# Shaping a helical minibinder against a four-helix bundle protein

The target was a four-helix bundle protein from Bacillales, possibly one domain of a larger chain. Its binding site was a long, largely hydrophobic stretch of helices, bordered by short strands and loops. The binder had 69 residues, forming two helices joined by a loop.

Target sequence: MISGTPKSLDDMVNDLQISKGMASLSVRQGVQISLFRKIGISGSKRDFYQLHTKAWALSLNTNIIQGEMMSQYLRRAKKLVLTERAESSIDESIEFFEFVIEQMKKILDQWEERKSSTK

Starting binder: SESALKSFILFINYFQINFLKFIKDILKEDSDKDDDEVKEFIKELEKKIEKRMKMTELIDKVLSVFFKN

In silico complex, binder last:
Amino acid sequence: MISGTPKSLDDMVNDLQISKGMASLSVRQGVQISLFRKIGISGSKRDFYQLHTKAWALSLNTNIIQGEMMSQYLRRAKKLVLTERAESSIDESIEFFEFVIEQMKKILDQWEERKSSTK
Amino acid sequence: SESALKSFILFINYFQINFLKFIKDILKEDSDKDDDEVKEFIKELEKKIEKRMKMTELIDKVLSVFFKN
Repeated sequence: MISGTPKSLDDMVNDLQISKGMASLSVRQGVQISLFRKIGISGSKRDFYQLHTKAWALSLNTNIIQGEMMSQYLRRAKKLVLTERAESSIDESIEFFEFVIEQMKKILDQWEERKSSTK
Repeated sequence: SESALKSFILFINYFQINFLKFIKDILKEDSDKDDDEVKEFIKELEKKIEKRMKMTELIDKVLSVFFKN
């Protein structure tokens, strides 16, 4: 389980030498994929961010969702290509990618069961 | 370790970027470039590739803040 000191946007600007707009975008995207979570600190109006305690599992789940989108893109491309060679290449990619996604789902399920069984 | 988590996140993001590029390249090489559906799909892929690359670079930088101290 990974947990870091909460950081504000100003902390990221100072530590990374990036604009506040870039820091805000990075953090928003990290929250959207559940890598970070937004927290409030008593006595401050500023938003703070920290690594999500389940970052490994949530990162894997995000990649499963993105991977299912990739499979749909491959199927869409298959309908648009003109040659059997391209169709064959796409078919091989679909088979491999869907197999990988299925294994990732099994890994995530096993990890969640393992955590539930461990006190 | 923190290095392993960062490496895993970056690996998965770059892997997905490369697949998007693969799909785009097949369409550019082996489809009817005048087809409106093909044109729109390539634009969609280019936008996703760009967004994903920018996000990966920013996440790499932000993870460095959390894992260094």

All structures and binding effects described here were computed, and none was measured in a laboratory. Each design was built on, and compared with, the best one so far, called the working design. Replacements always refer to the binder.

## 1. I12L

I12, in the first helix, rested against target N63. Against the starting binder, I12L was predicted to win on binding, and it became the working design. Leucine also reached target S59 and made a backbone hydrogen bond to N63. Branching farther from the backbone, it probably fitted this helical surface better.

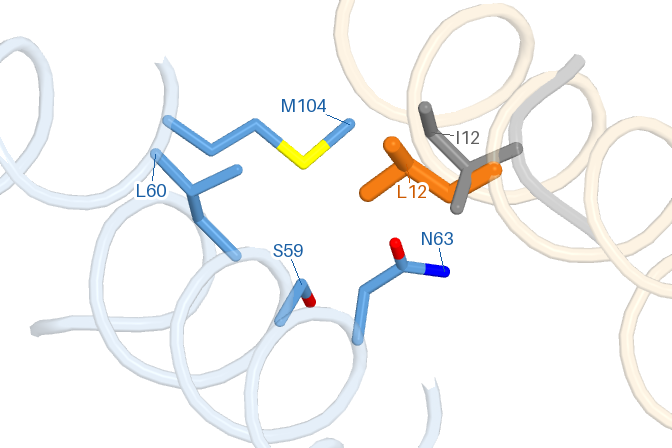
I12L near target S59, L60, N63 and M104, with the old side chain gray, the new one orange and target residues blue. In every panel, a dashed line is a polar contact in that particular model; the text counts only contacts that most of the models share.

## 2. F19I, L58G, V62I, F66L

F19 touched target M70, F96 and F97. In the second helix, L58 met target M22, V62 met M12 and F36, and F66 lay among K7, M12, F36 and Y49 to L51.

This variant was predicted to bind more avidly, and all four replacements were carried forward. I62 added target S26 and V27, while the other three positions each touched less. Fuller packing at 62 may have helped, though its contribution was not isolated.

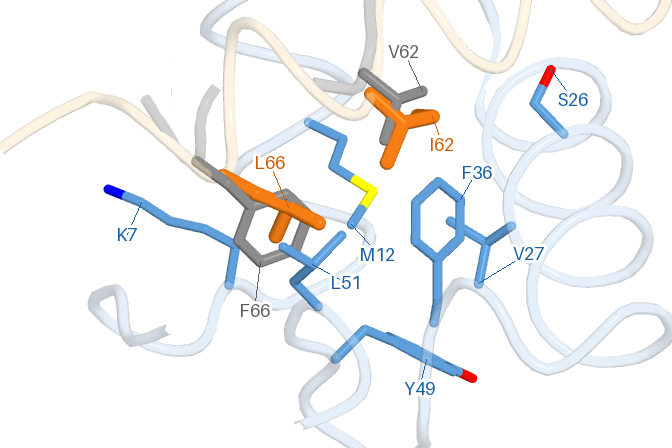
F66L and V62I near target K7, M12, S26, V27 and F36.

## 3. F41L

F41, in the second helix, lay against target Y73, R76 and A77. The variant's modelled grip was no tighter or looser, so the working design stayed. Leucine kept the same partners, suggesting that the ring was dispensable.

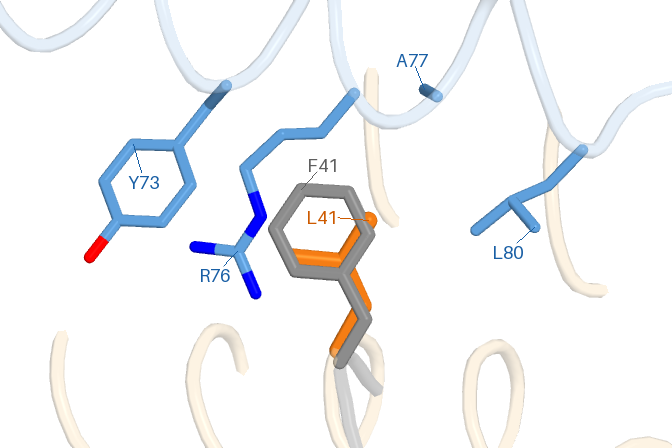
F41L beside target Y73, R76, A77 and L80.

## 4. S31L, V38Q, I62N, L63A

Loop residue S31 grazed target L80 and L82, and V38 met L80. I62 contacted target M12, S26, V27 and F36, the last shared with binder L63.

There was reason to expect weaker binding, and the set was dropped. Q38 and N62 formed hydrogen bonds to target L80 and S26, respectively, but N62 lost M12 and V27, and neither L31 nor A63 held a steady contact. The polar bonds perhaps failed to repay the lost hydrophobic packing.

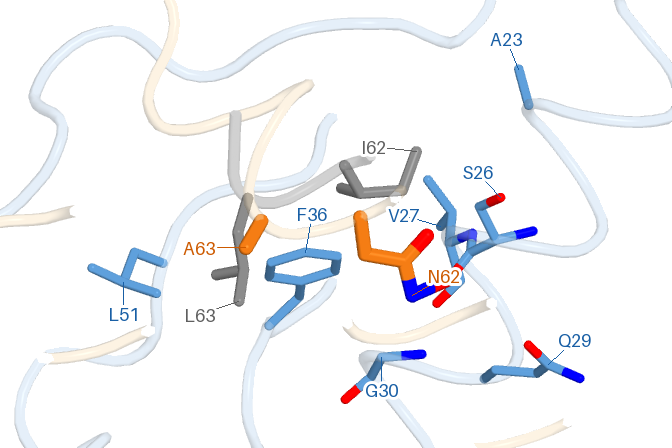
I62N and L63A near target S26, V27 and F36.

## 5. F8Y, F22D, L27R, L66A

Along the first helix, F8 touched target W56, F22 met L74 and S93, and L27 met A77 and L80. Binder L66 contacted target K7, F36 and Q50.

Engineered into the working design, these replacements greatly loosened predicted binding and were discarded. Y8 kept target W56, but D22 lost its partners, R27 shifted to V81 and the L80 backbone, and A66 only brushed the amino terminus. Charges on a greasy face and a shortened side chain at 66 were all plausible causes.

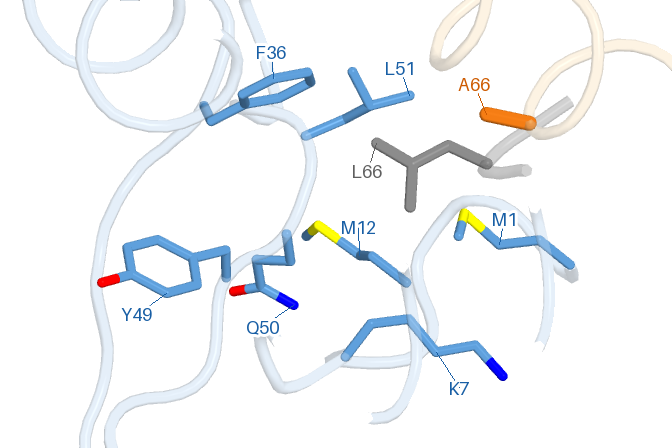
L66A near target K7, F36 and Q50.

## 6. I19L, F41A, E44L, F67K

I19 touched target F97, F41 covered Y73, R76 and A77, and F67 met L51. E44 hydrogen-bonded to target Y73 and formed a salt bridge with R76.

This combination tended to worsen computed binding and was not kept. L19 added target M70, but A41 retained only R76, L44 gave up both polar bonds, and K67 found no stable partner. Any of these losses could have mattered.

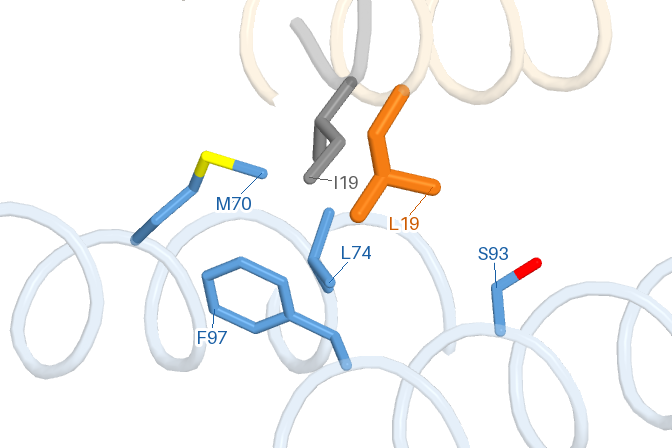
I19L among target M70, L74, S93 and F97.

## 7. E37D

E37, early in the second helix, leaned on target L80. Against the working design, E37D was a predicted tie and was set aside. The shorter aspartate hardly reached L80, so that contact probably contributed little.

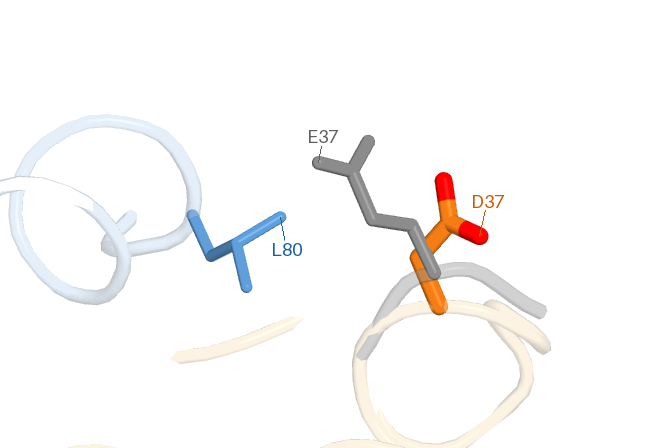
E37D beside target L80.

## 8. Q16K, F22L, K48E, I62A

Q16 touched target Q66 and M70 and hydrogen-bonded to the N63 backbone. F22 met target L74 and S93, K48 met Y73, and I62 lay among M12, S26, V27 and F36.

The variant was predicted to bind less avidly and was dropped. K16 bonded to target N63 and Q66, but L22 and E48 made only glancing contacts, and A62 lost M12 and V27. Thinner packing at several places may explain the decline.

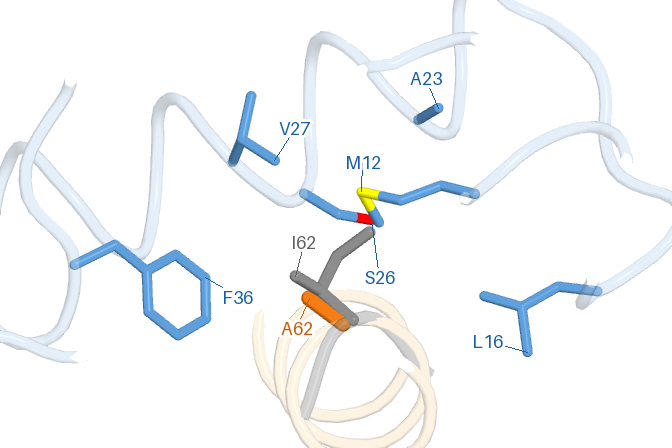
I62A near target M12, S26, V27 and F36.

## 9. D30F

Loop residue D30 hydrogen-bonded to target L82 and T83 and touched A86. The variant's predicted grip was about the same, and it was not adopted. Phenylalanine kept the backbone-to-backbone bond with L82 and lay against V81 and A86, perhaps offsetting the lost polar bonds.

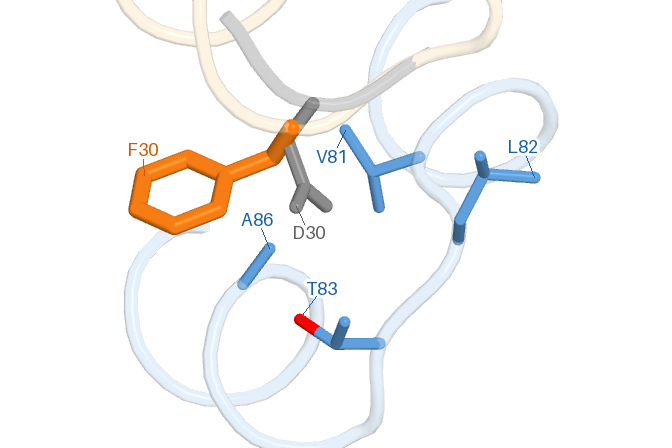
D30F beside target V81, L82, T83 and A86.

## 10. L5K, D30T, L63M, F67Y

L5, near the start of the first helix, touched target A55 and W56. D30 bonded to target L82 and T83, L63 met F36, and F67 met L51.

There was reason to expect weaker binding, so the working design stood. M63 and Y67 kept their partners, with M63 adding target L35. K5 lost A55, and T30 lost T83 while keeping the L82 backbone bond. A charge beside target W56 may have been costly, or threonine may have lacked the compensating bulk of phenylalanine.

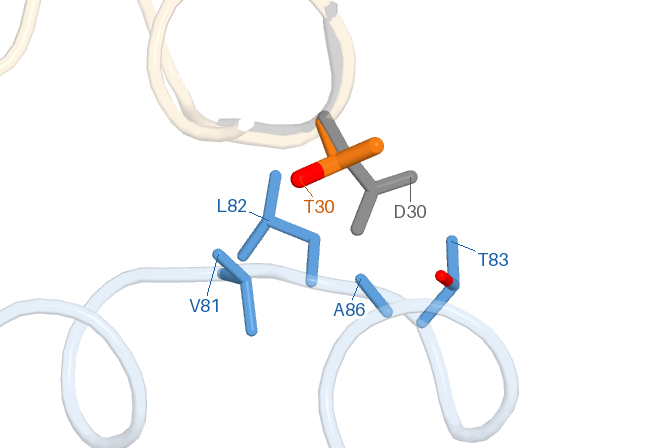
D30T beside target V81, L82, T83 and A86.

## 11. L27K, L45E, K48R, L66Q

L27 contacted target A77 and L80, while L45 had no lasting target contact. K48 met target Y73, and L66 met K7, F36 and Q50.

Built into the working design, these replacements sharply loosened predicted binding and were discarded. The binder could not be placed reliably, so no new contacts could be read. As in design 5, leucines 27 and 66 were both removed, suggesting that at least one mattered.

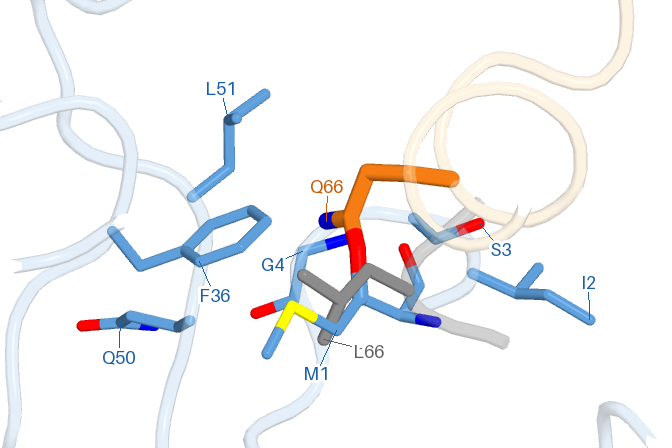
L66Q with target M1, F36, Q50 and L51.

## 12. E37G, F41K, K48Y, I62L

E37 touched target L80, F41 covered Y73, R76 and A77, and K48 met Y73. I62 sat against target M12, S26, V27 and F36.

This set tended to leave computed binding alone and was not retained. G37 lost contact, K41 moved to target L80, and Y48 stayed on Y73. L62 kept M12, S26 and F36, consistent with a preference for hydrophobic bulk there. Position 41 appeared tolerant, unless another replacement masked a loss.

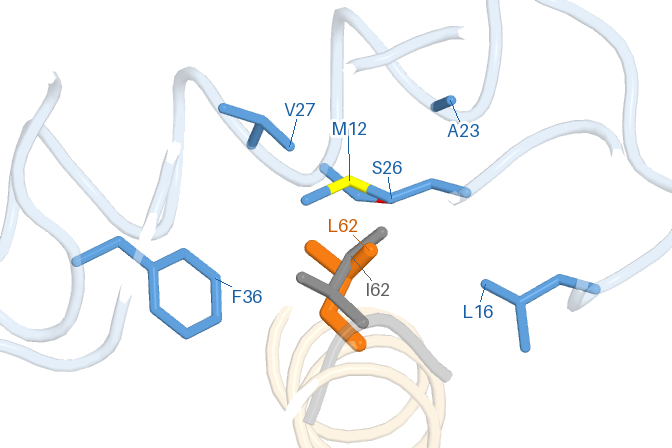
I62L near target M12, S26, V27 and F36.

## 13. I9Y

I9, in the first helix, touched target L35. Against the working design, I9Y likely tied in predicted binding and was left out. Tyrosine added target I33, but contacts at binder L12 and Q16 were lost, possibly cancelling the gain.

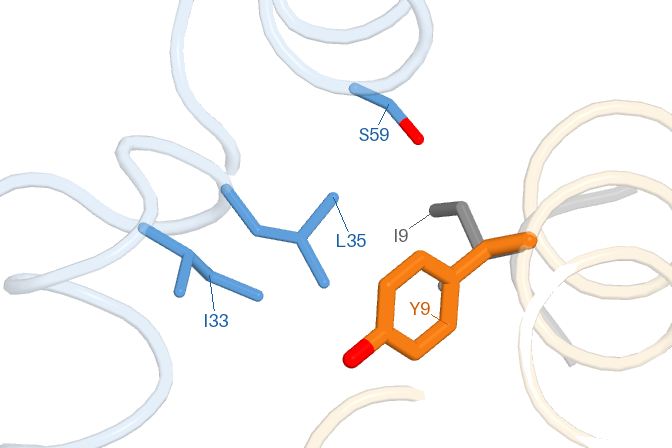
I9Y near target I33, L35 and S59.

## 14. F15W

F15, in the first helix, rested on target F97. The variant was expected to bind about as well as the working design, which stayed. Tryptophan also reached V100 and M104; the contacts did not explain why this brought no benefit.

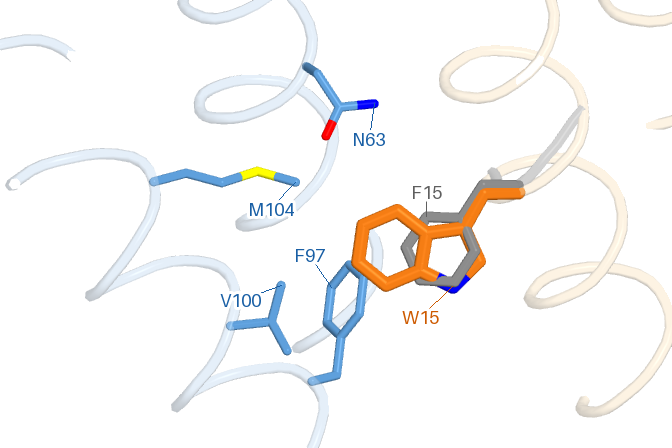
F15W near target F97, V100 and M104.

## 15. E2D

E2, at the binder's tip, skimmed target S3 and G4. The modelled grip was essentially unchanged, and E2D was not kept. Aspartate hydrogen-bonded to S3, but such a peripheral bond probably gained little over bonding to water.

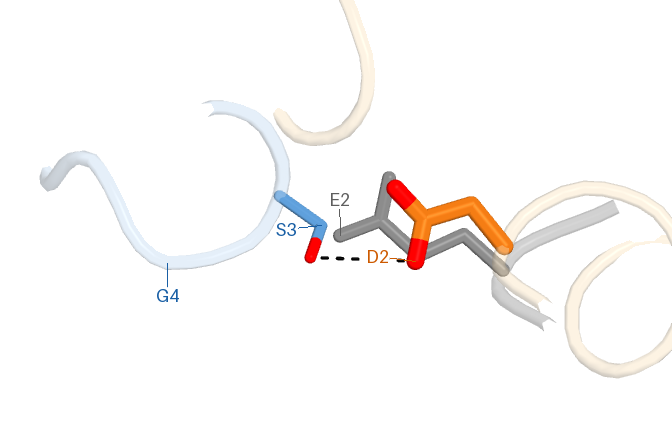
E2D beside target S3 and G4.

## 16. E37V

E37 lay against target L80. There was reason to expect neither stronger nor weaker binding from E37V, and it was set aside. Valine kept the contact, again suggesting an undemanding position.

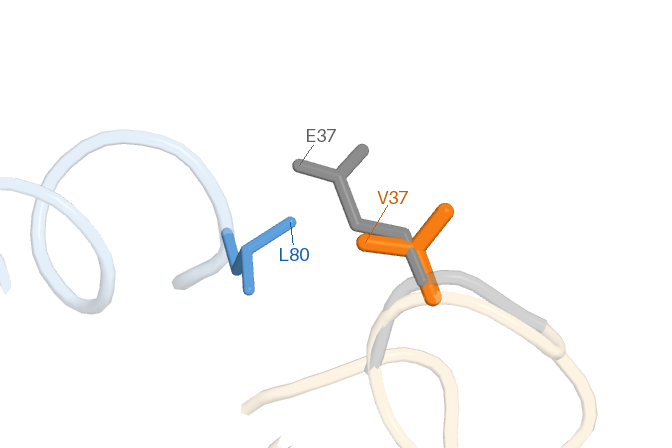
E37V beside target L80.

## 17. L5F, I9F, I26V, E37D

L5 touched target A55 and W56, I9 met L35, I26 met A86 and I90, and E37 met L80.

Introduced together, these replacements tightened predicted binding, and all were kept. F5 added target M1 and L35, F9 stayed on L35, V26 retained only I90, and D37 grazed L80. E37D alone had been neutral, so broader aromatic packing was a plausible, though unisolated, cause.

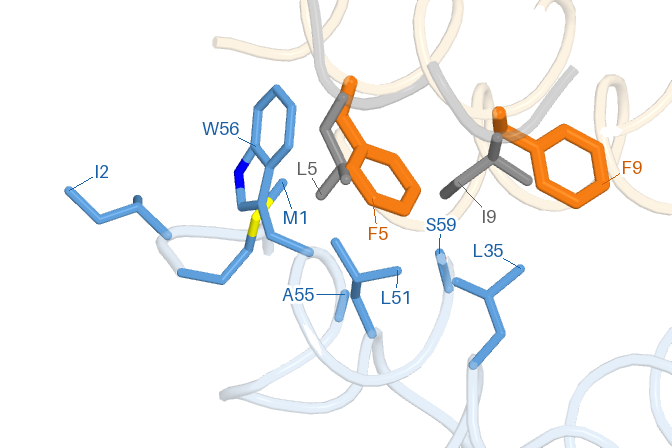
L5F and I9F near target M1, L35, A55 and W56.

## The resulting binder

Design 17 was the best overall, with a confidently modelled interface and far better predicted binding than the start. It carried L5F, I9F, I12L, F19I, I26V, E37D, L58G, V62I and F66L.

Final binder: SESAFKSFFLFLNYFQINILKFIKDVLKEDSDKDDDDVKEFIKELEKKIEKRMKMTEGIDKILSVLFKN

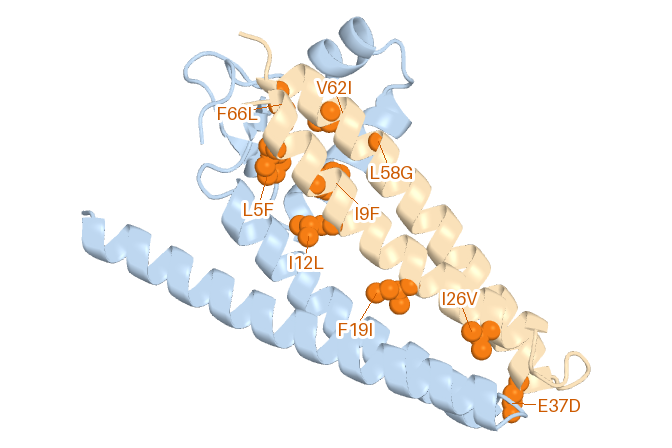
The final complex, with the target pale blue, the binder pale orange and side chains that differ from the start as orange spheres.

## What this target wants

The predictions favored hydrophobic coverage along both binder helices. In the first, that meant aromatics at 5, 8 and 9 around target L35 and W56, and leucine at 12 against S59 and N63, the only gain traced to a single replacement. Nonpolar side chains at 15 and 19 covered target F97, and F22 and L27 met L74 and L80, respectively. In the second helix, the predictions favored isoleucine or leucine at 62 and hydrophobic residues at 63, 66 and 67, near target F36 and L51.

Polar support came from binder Q16 at target N63, binder E44 at Y73 and R76, and the backbone of position 30 at L82. Binder positions 2, 37 and 41 allowed some variation.

The changes to avoid, all inferred from combined replacements, were charges at 5, 22, 27 or 67, and small or polar side chains at 62 or 66. Above all, the predictions favored not stripping hydrophobic bulk from 27 and 66 together.